The target is a nitroreductase from Micrococcales bacteria. Its binding site spans helices, strands and loops, and mixes aromatic and aliphatic side chains with positively charged ones.

Target sequence: MALALSGRRWFPLWAIMHHDGRRSGTHYDTPVAVIPAMSTDIFLIGLPWGPKTNWARNVLAAGGATVTWKGRVHRATEPRLIDPKDAAALAKPLFRRVVGRFAASIVLTRP

Starting binder, a helical miniprotein of 68 residues: MTKKEMTLVFFEEYKRVQKEDKGKDSEDDLEELREYVKLLFMQALHIAEQDGETEEALEFFKSLIEKV

Computed backbone of the complex, before any changes:
Amino acid sequence: MALALSGRRWFPLWAIMHHDGRRSGTHYDTPVAVIPAMSTDIFLIGLPWGPKTNWARNVLAAGGATVTWKGRVHRATEPRLIDPKDAAALAKPLFRRVVGRFAASIVLTRP
Amino acid sequence: MTKKEMTLVFFEEYKRVQKEDKGKDSEDDLEELREYVKLLFMQALHIAEQDGETEEALEFFKSLIEKV
Repeated sequence: MALALSGRRWFPLWAIMHHDGRRSGTHYDTPVAVIPAMSTDIFLIGLPWGPKTNWARNVLAAGGATVTWKGRVHRATEPRLIDPKDAAALAKPLFRRVVGRFAASIVLTRP
Repeated sequence: MTKKEMTLVFFEEYKRVQKEDKGKDSEDDLEELREYVKLLFMQALHIAEQDGETEEALEFFKSLIEKV
């Protein structure tokens, strides 16, 4: 499955979001697609179904997340929801139409 | 907008990018876009399973994969 390739160096879009349940504390590993962004200082991840996506809510509640991406582990901080037009402006041009149609996106600061 | 409605909008985008010519973008950028859209379907399935979505919602997601 795609999980075996998530966070691998050759697959720059695919990452693993490591997050804990808000009440249970249960650890989850969720494969996510990283949107290619104009800046290297952020992780930009689409939330096509909206800001109530469970992994995103867990990340927001924790104030950050560990992200495995391109074969490395990153401690990403300052998670914040952004609206579709702001997300599109952060994305590389070819991705802007798709990103602009999402209900929301989340940005995290990369170390 | 509902999860189903947003997924349909996104599925239409997937069909569009399959037909898209690279124009002035590189072939690598176009392939990356196509891969990104495919990965969103896989992410949708994972989220639905984790969220305990109803059987109807899961069947809807599976039907989108079949149309690809």

All structures and outcomes here are computed, and would need experiments to confirm them. Each trial edits the binder and compares it with the working design, the best variant so far.

## Trial 1: Ile47 and Asp51

With glutamine in place of Ile47 and histidine in place of Asp51, does the binder lose or gain affinity?

Result: Neither, by prediction. In the binder's second helix, Ile47 rests against target Trp49 and Thr53, while Asp51 hydrogen-bonds to target Asn54. The variant cannot be placed reliably, so its contacts are unknown.

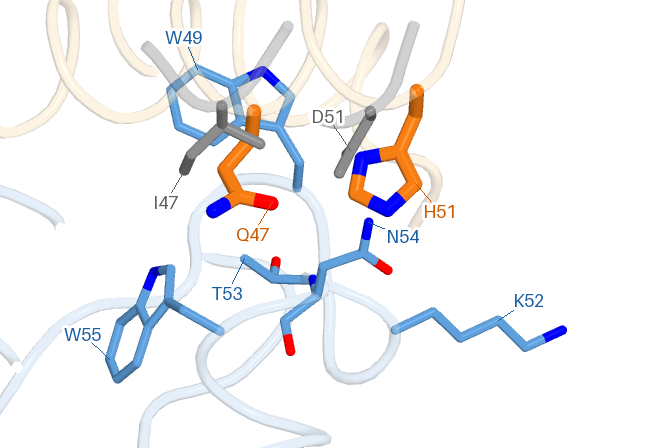
Glutamine and histidine in place of Ile47 and Asp51, overlaid on the earlier pose near target Trp49, Thr53 and Asn54, with old side chains gray, new ones orange and target residues blue. These views use one predicted model apiece and draw its polar contacts as dashes; the text goes by what most predictions agree on, which may be fewer bonds.

## Trial 2: Met6 and Leu39

Is glycine in place of Met6, with phenylalanine in place of Leu39, beneficial, detrimental or neutral?

Result: Predicted to be detrimental. Met6, in the first helix, meets target Pro48; Leu39, in the second, meets target Leu13 and Trp14. Glycine may loosen the helix, or phenylalanine may crowd its neighbors, but the new pose is uncertain.

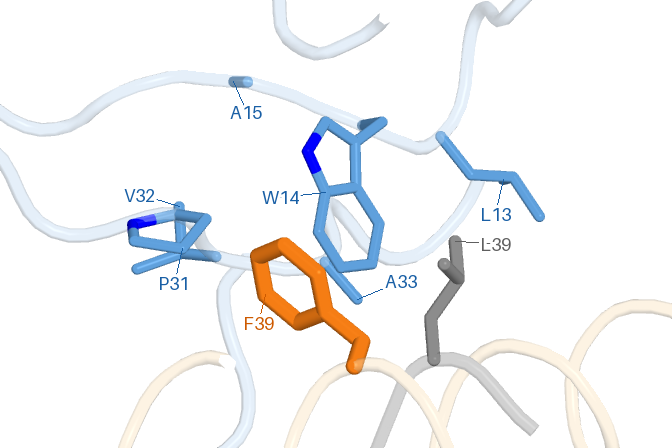
Phenylalanine in place of Leu39, overlaid on the earlier pose near target Leu13 and Trp14.

## Trial 3: Asp29

What would you expect tryptophan in place of Asp29 to do to binding?

Result: It is expected to weaken it. Asp29, in the second helix, only grazes target Leu94. A bulky ring may not fit, though no dependable pose confirms this.

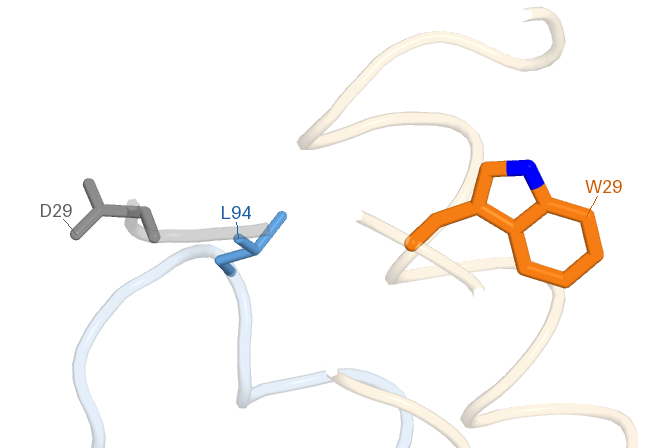
Tryptophan in place of Asp29, overlaid on the earlier pose near target Leu94.

## Trial 4: Lys3 and Glu13

Would a binder with valine in place of Lys3 and glutamine in place of Glu13 beat the working design?

Result: No, it is predicted to fall short. In the first helix, Lys3 touches target Trp49 and makes a backbone hydrogen bond to it, while Glu13 forms salt bridges with target Arg97 and Arg101. Neutralizing Glu13 may be costly, but the edits come together and the pose is unresolved.

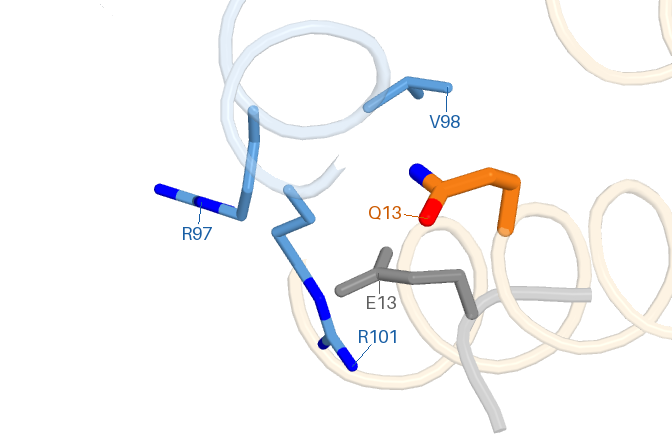
Glutamine in place of Glu13, near target Arg97, Val98 and Arg101.

## Trial 5: Leu39

Does valine in place of Leu39 raise or lower affinity?

Result: Computed affinity stays about level. The shorter side chain keeps target Trp14 but loses Leu13, which binder Tyr36 now touches, perhaps compensating.

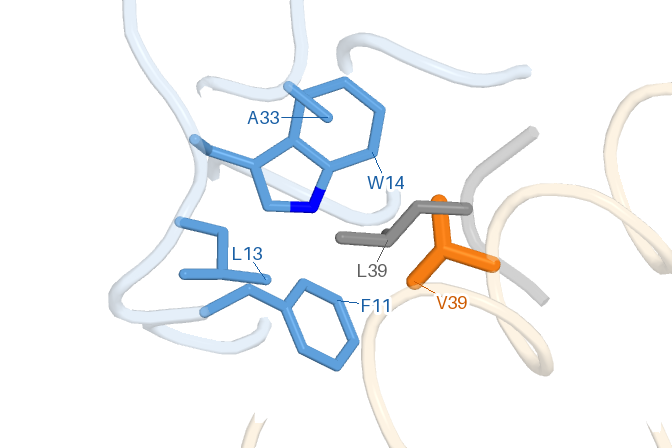
Valine in place of Leu39, near target Leu13 and Trp14.

## Trial 6: Met42

Which label suits isoleucine in place of Met42: beneficial, detrimental or neutral?

Result: Neutral, as modelled. This second-helix position gives up target Ala2 but retains Trp14, which either hydrophobic side chain seems to suit.

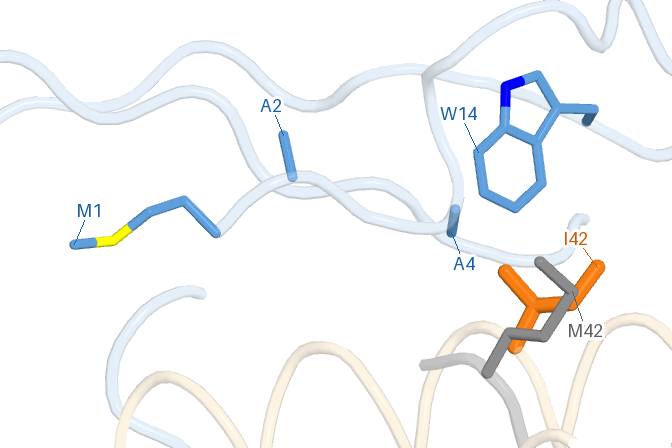
Isoleucine in place of Met42, near target Ala2 and Trp14.

## Trial 7: Ile47

What, if anything, should tyrosine in place of Ile47 do to binding strength?

Result: Probably nothing, the prediction says. Whether the ring takes over isoleucine's contacts with target Trp49 and Thr53 is unclear, because the variant's placement is doubtful.

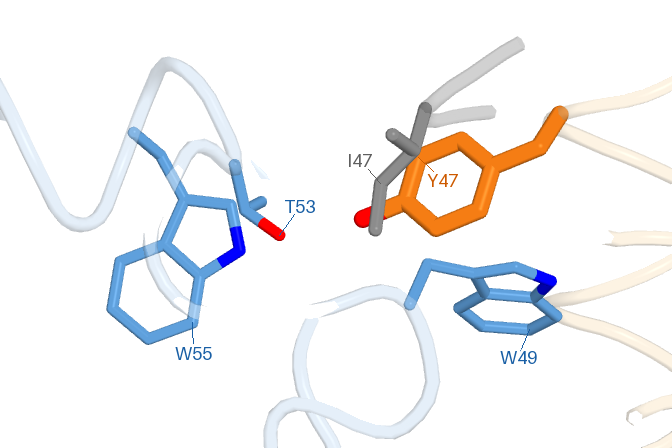
Tyrosine in place of Ile47, near target Trp49, Thr53 and Trp55.

## Trial 8: Leu33 and Tyr36

If built with glutamate in place of Leu33 and glutamine in place of Tyr36, would the binder outdo the working design?

Result: No, it is expected to do worse. In the second helix, Leu33 lies against target Leu94 and Phe95, and Tyr36 nestles among target Ala33, Val34, Ile35, Phe95 and Phe102. Polar replacements likely suit this oily patch poorly, although the pose is unreliable and neither edit is tested alone.

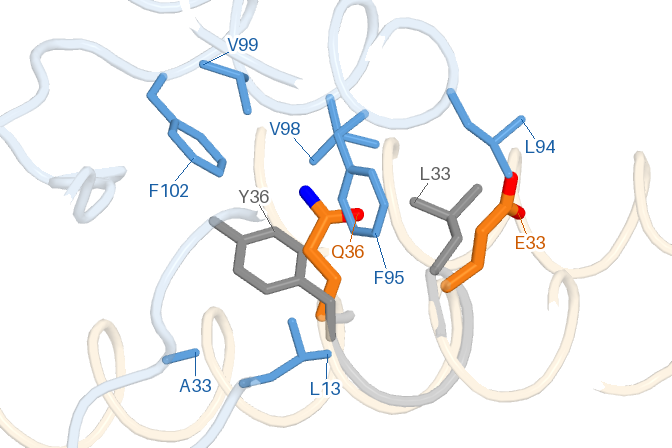
Glutamate and glutamine in place of Leu33 and Tyr36, overlaid on the earlier pose near target Leu94, Phe95 and Phe102.

## Trial 9: Gln43

Is affinity gained or lost with tyrosine in place of Gln43?

Result: Neither is predicted. From the second helix, Gln43 touches target Val32 and hydrogen-bonds to the backbone of target Ala33. Tyrosine leans on target Trp49 instead, apparently an even trade.

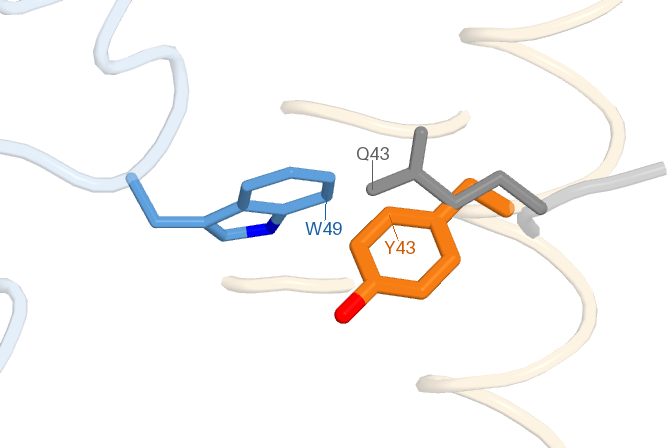
Tyrosine in place of Gln43, near target Trp49, with the old binder overlaid on the new pose.

## Trial 10: His46

Would you call lysine in place of His46 beneficial, detrimental or neutral?

Result: Computed to be neutral. Both residues reach target Pro31 from the second helix, so lysine's carbon chain may stand in for the ring.

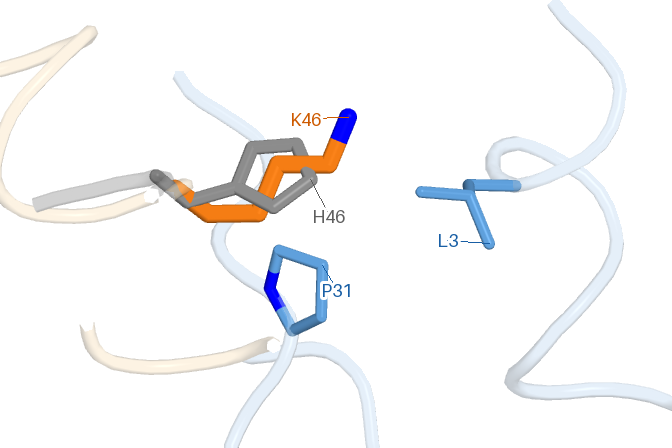
Lysine in place of His46, near target Leu3 and Pro31.

## Trial 11: Asp28 and Glu35

How might glutamate in place of Asp28 and isoleucine in place of Glu35 affect binding?

Result: They are predicted to strengthen it, and both second-helix edits are carried forward. Glu35 only brushes target Phe11 and Leu13, whereas isoleucine settles against both. Position 28 has no consistent contact before or after. Better hydrophobic packing is the likely reason, though neither edit is isolated.

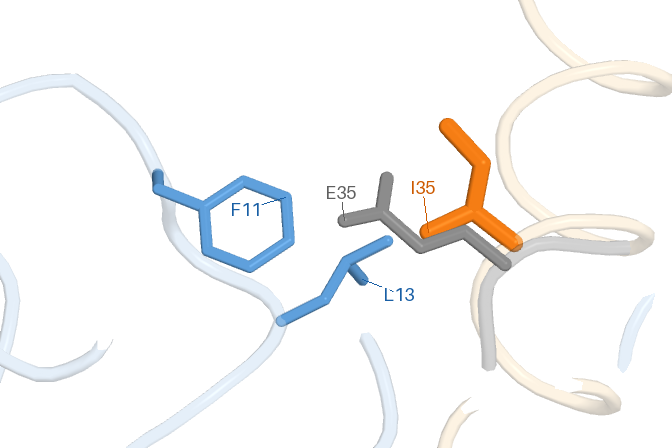
Isoleucine in place of Glu35, near target Phe11 and Leu13.

## Trial 12: Leu33

Would a variant with tryptophan in place of Leu33 beat the working design?

Result: Probably not; they are modelled as even. Tryptophan keeps target Leu94 and Phe95 and adds Val98. However, binder Leu30 and Leu39 lose target Leu94 and Phe11 respectively, possibly cancelling the gain.

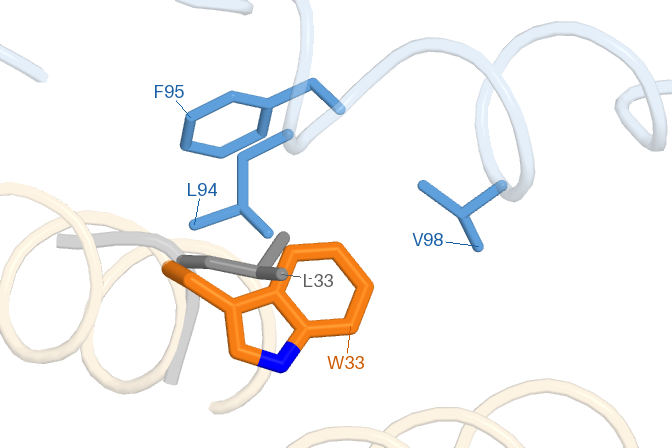
Tryptophan in place of Leu33, near target Leu94, Phe95 and Val98.

## Trial 13: Glu13

Does the binder lose or gain affinity with lysine in place of Glu13?

Result: Predicted affinity falls steeply. Glutamate pairs with target Arg97 and Arg101, which would be expected to repel a positive lysine. That is an inference from charge, as no trustworthy pose emerges.

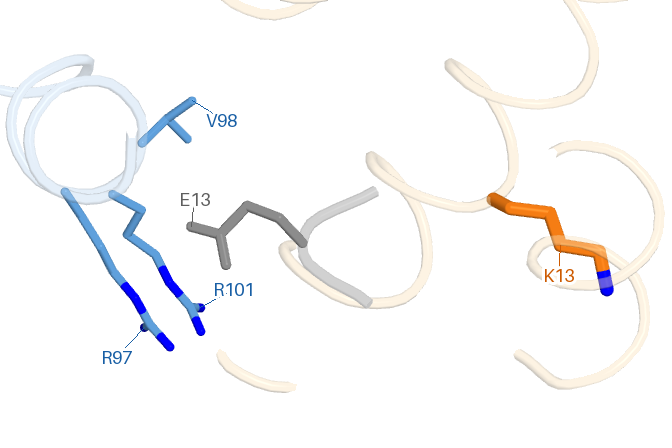
Lysine in place of Glu13, overlaid on the earlier pose near target Arg97 and Arg101.

## Trial 14: Ala44

Beneficial, detrimental or neutral: which describes methionine in place of Ala44?

Result: Strongly beneficial by prediction, and the edit is kept. Alanine, in the second helix, touches only target Trp49, while methionine also reaches Pro48. Binder Ala48 gains contact with target Trp49 too. The long, flexible side chain plausibly fills space that alanine leaves empty.

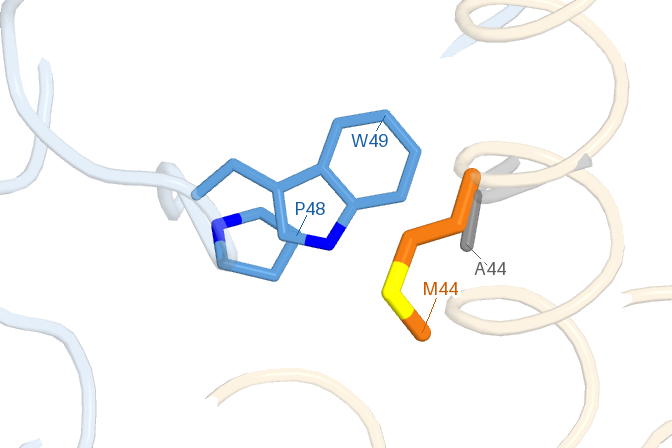
Methionine in place of Ala44, near target Pro48 and Trp49.

## Trial 15: Val9 and Phe61

What would tyrosine in place of Val9 and leucine in place of Phe61 do to binding?

Result: They are expected to weaken it. In the first helix, tyrosine keeps valine's contact with target Arg101 and adds a hydrogen bond. In the third, leucine still meets target Trp49. Binder Val37 loses target Val98, but the contacts do not clearly explain the decline.

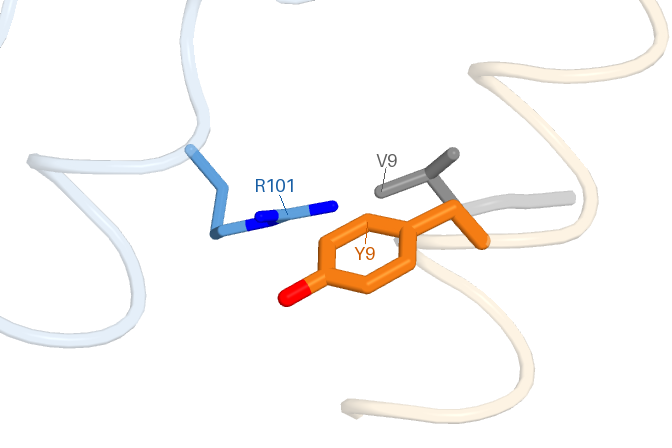
Tyrosine in place of Val9, near target Arg101.

## Trial 16: Glu31

With asparagine in place of Glu31, would the binder surpass the working design?

Result: Probably not; a tie is predicted. Neither residue engages the target steadily from this second-helix position, so little seems to be at stake.

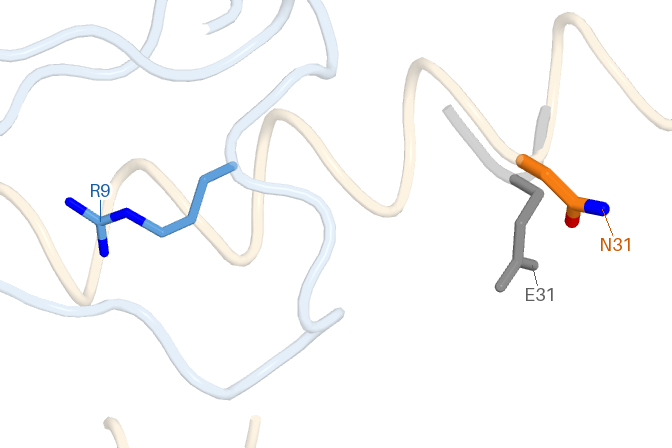
Asparagine in place of Glu31, near target Arg9.

## Trial 17: Phe10 and Ile47

Does affinity rise or fall with glutamine in place of Phe10 and threonine in place of Ile47?

Result: Computed affinity drops sharply. Phe10, in the first helix, contacts target Pro48, Arg101 and Phe102; glutamine keeps Phe102 and hydrogen-bonds to the Arg101 backbone. Ile47 now contacts target Thr30, Trp49 and Trp55; threonine keeps only Trp49. Lost hydrophobic packing at either position could be responsible.

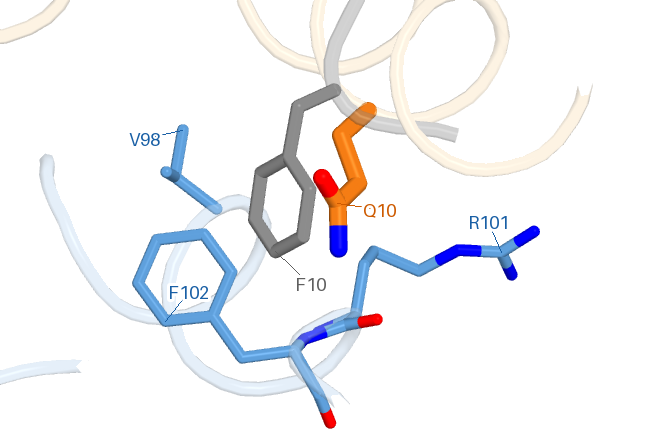
Glutamine in place of Phe10, near target Arg101 and Phe102, with the old binder overlaid on the new pose.

## Trial 18: Glu13

Is isoleucine in place of Glu13 beneficial, detrimental or neutral?

Result: Severely detrimental, as modelled. Isoleucine still touches target Arg101, but the salt bridges to it and Arg97 vanish, and binder Phe10 loses target Pro48 and Arg101. Together with the lysine and glutamine variants, this suggests that the negative charge matters.

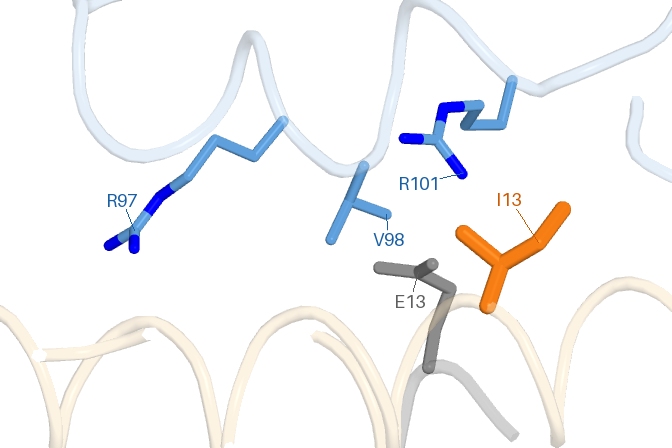
Isoleucine in place of Glu13, near target Arg97, Val98 and Arg101.

## Trial 19: Asp25

What do you expect valine in place of Asp25 to do to binding strength?

Result: It is predicted to increase it, and the edit is kept. Both residues touch target Leu94 from the loop between the binder's first two helices. Nonpolar valine is presumably a better partner for leucine than a charged aspartate.

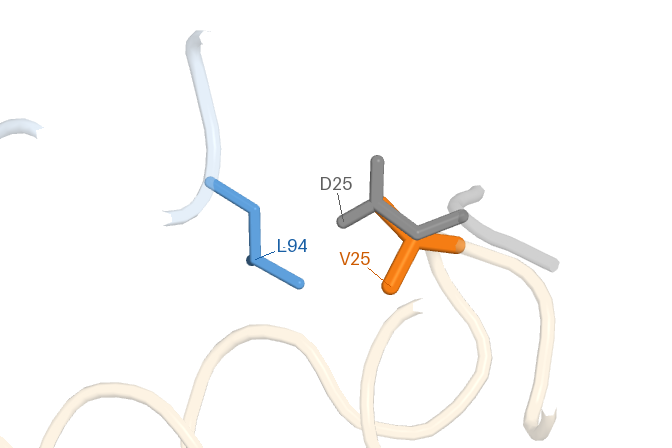
Valine in place of Asp25, near target Leu94.

## What the target wants

The best design overall carries Val25, Glu28, Ile35 and Met44. Its interface is modelled with confidence, and it is predicted to bind far better than the start.

Final sequence: MTKKEMTLVFFEEYKRVQKEDKGKVSEEDLEELRIYVKLLFMQMLHIAEQDGETEEALEFFKSLIEKV

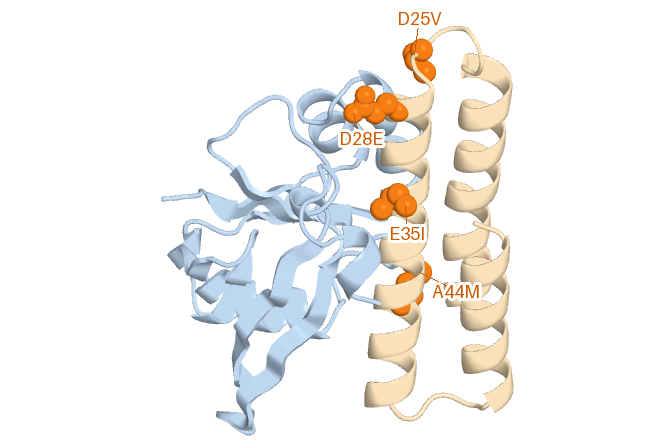
The final complex, with the target pale blue, the binder pale orange and side chains that differ from the start as orange spheres.

The predictions favor a negative charge at binder position 13, facing target Arg97 and Arg101. They also favor nonpolar side chains against nonpolar surfaces: methionine at 44 on target Pro48 and Trp49, and valine at 25 on target Leu94. Binder Ile35 and Glu28 are supported as a pair; in the final model, the first meets target Trp10 and Leu13, and the second forms a salt bridge with target Arg9.

Paired edits suggest keeping aromatic or aliphatic side chains at binder Phe10, Leu33 and Tyr36, which together cover target Leu94, Phe95 and Phe102. Binder positions 31, 39, 42, 43, 46 and 47 each tolerate at least one alternative.

The predictions argue against a positive or uncharged residue at 13, tryptophan at 29, and polar replacements across the hydrophobic center of the interface, even when a new hydrogen bond comes with them.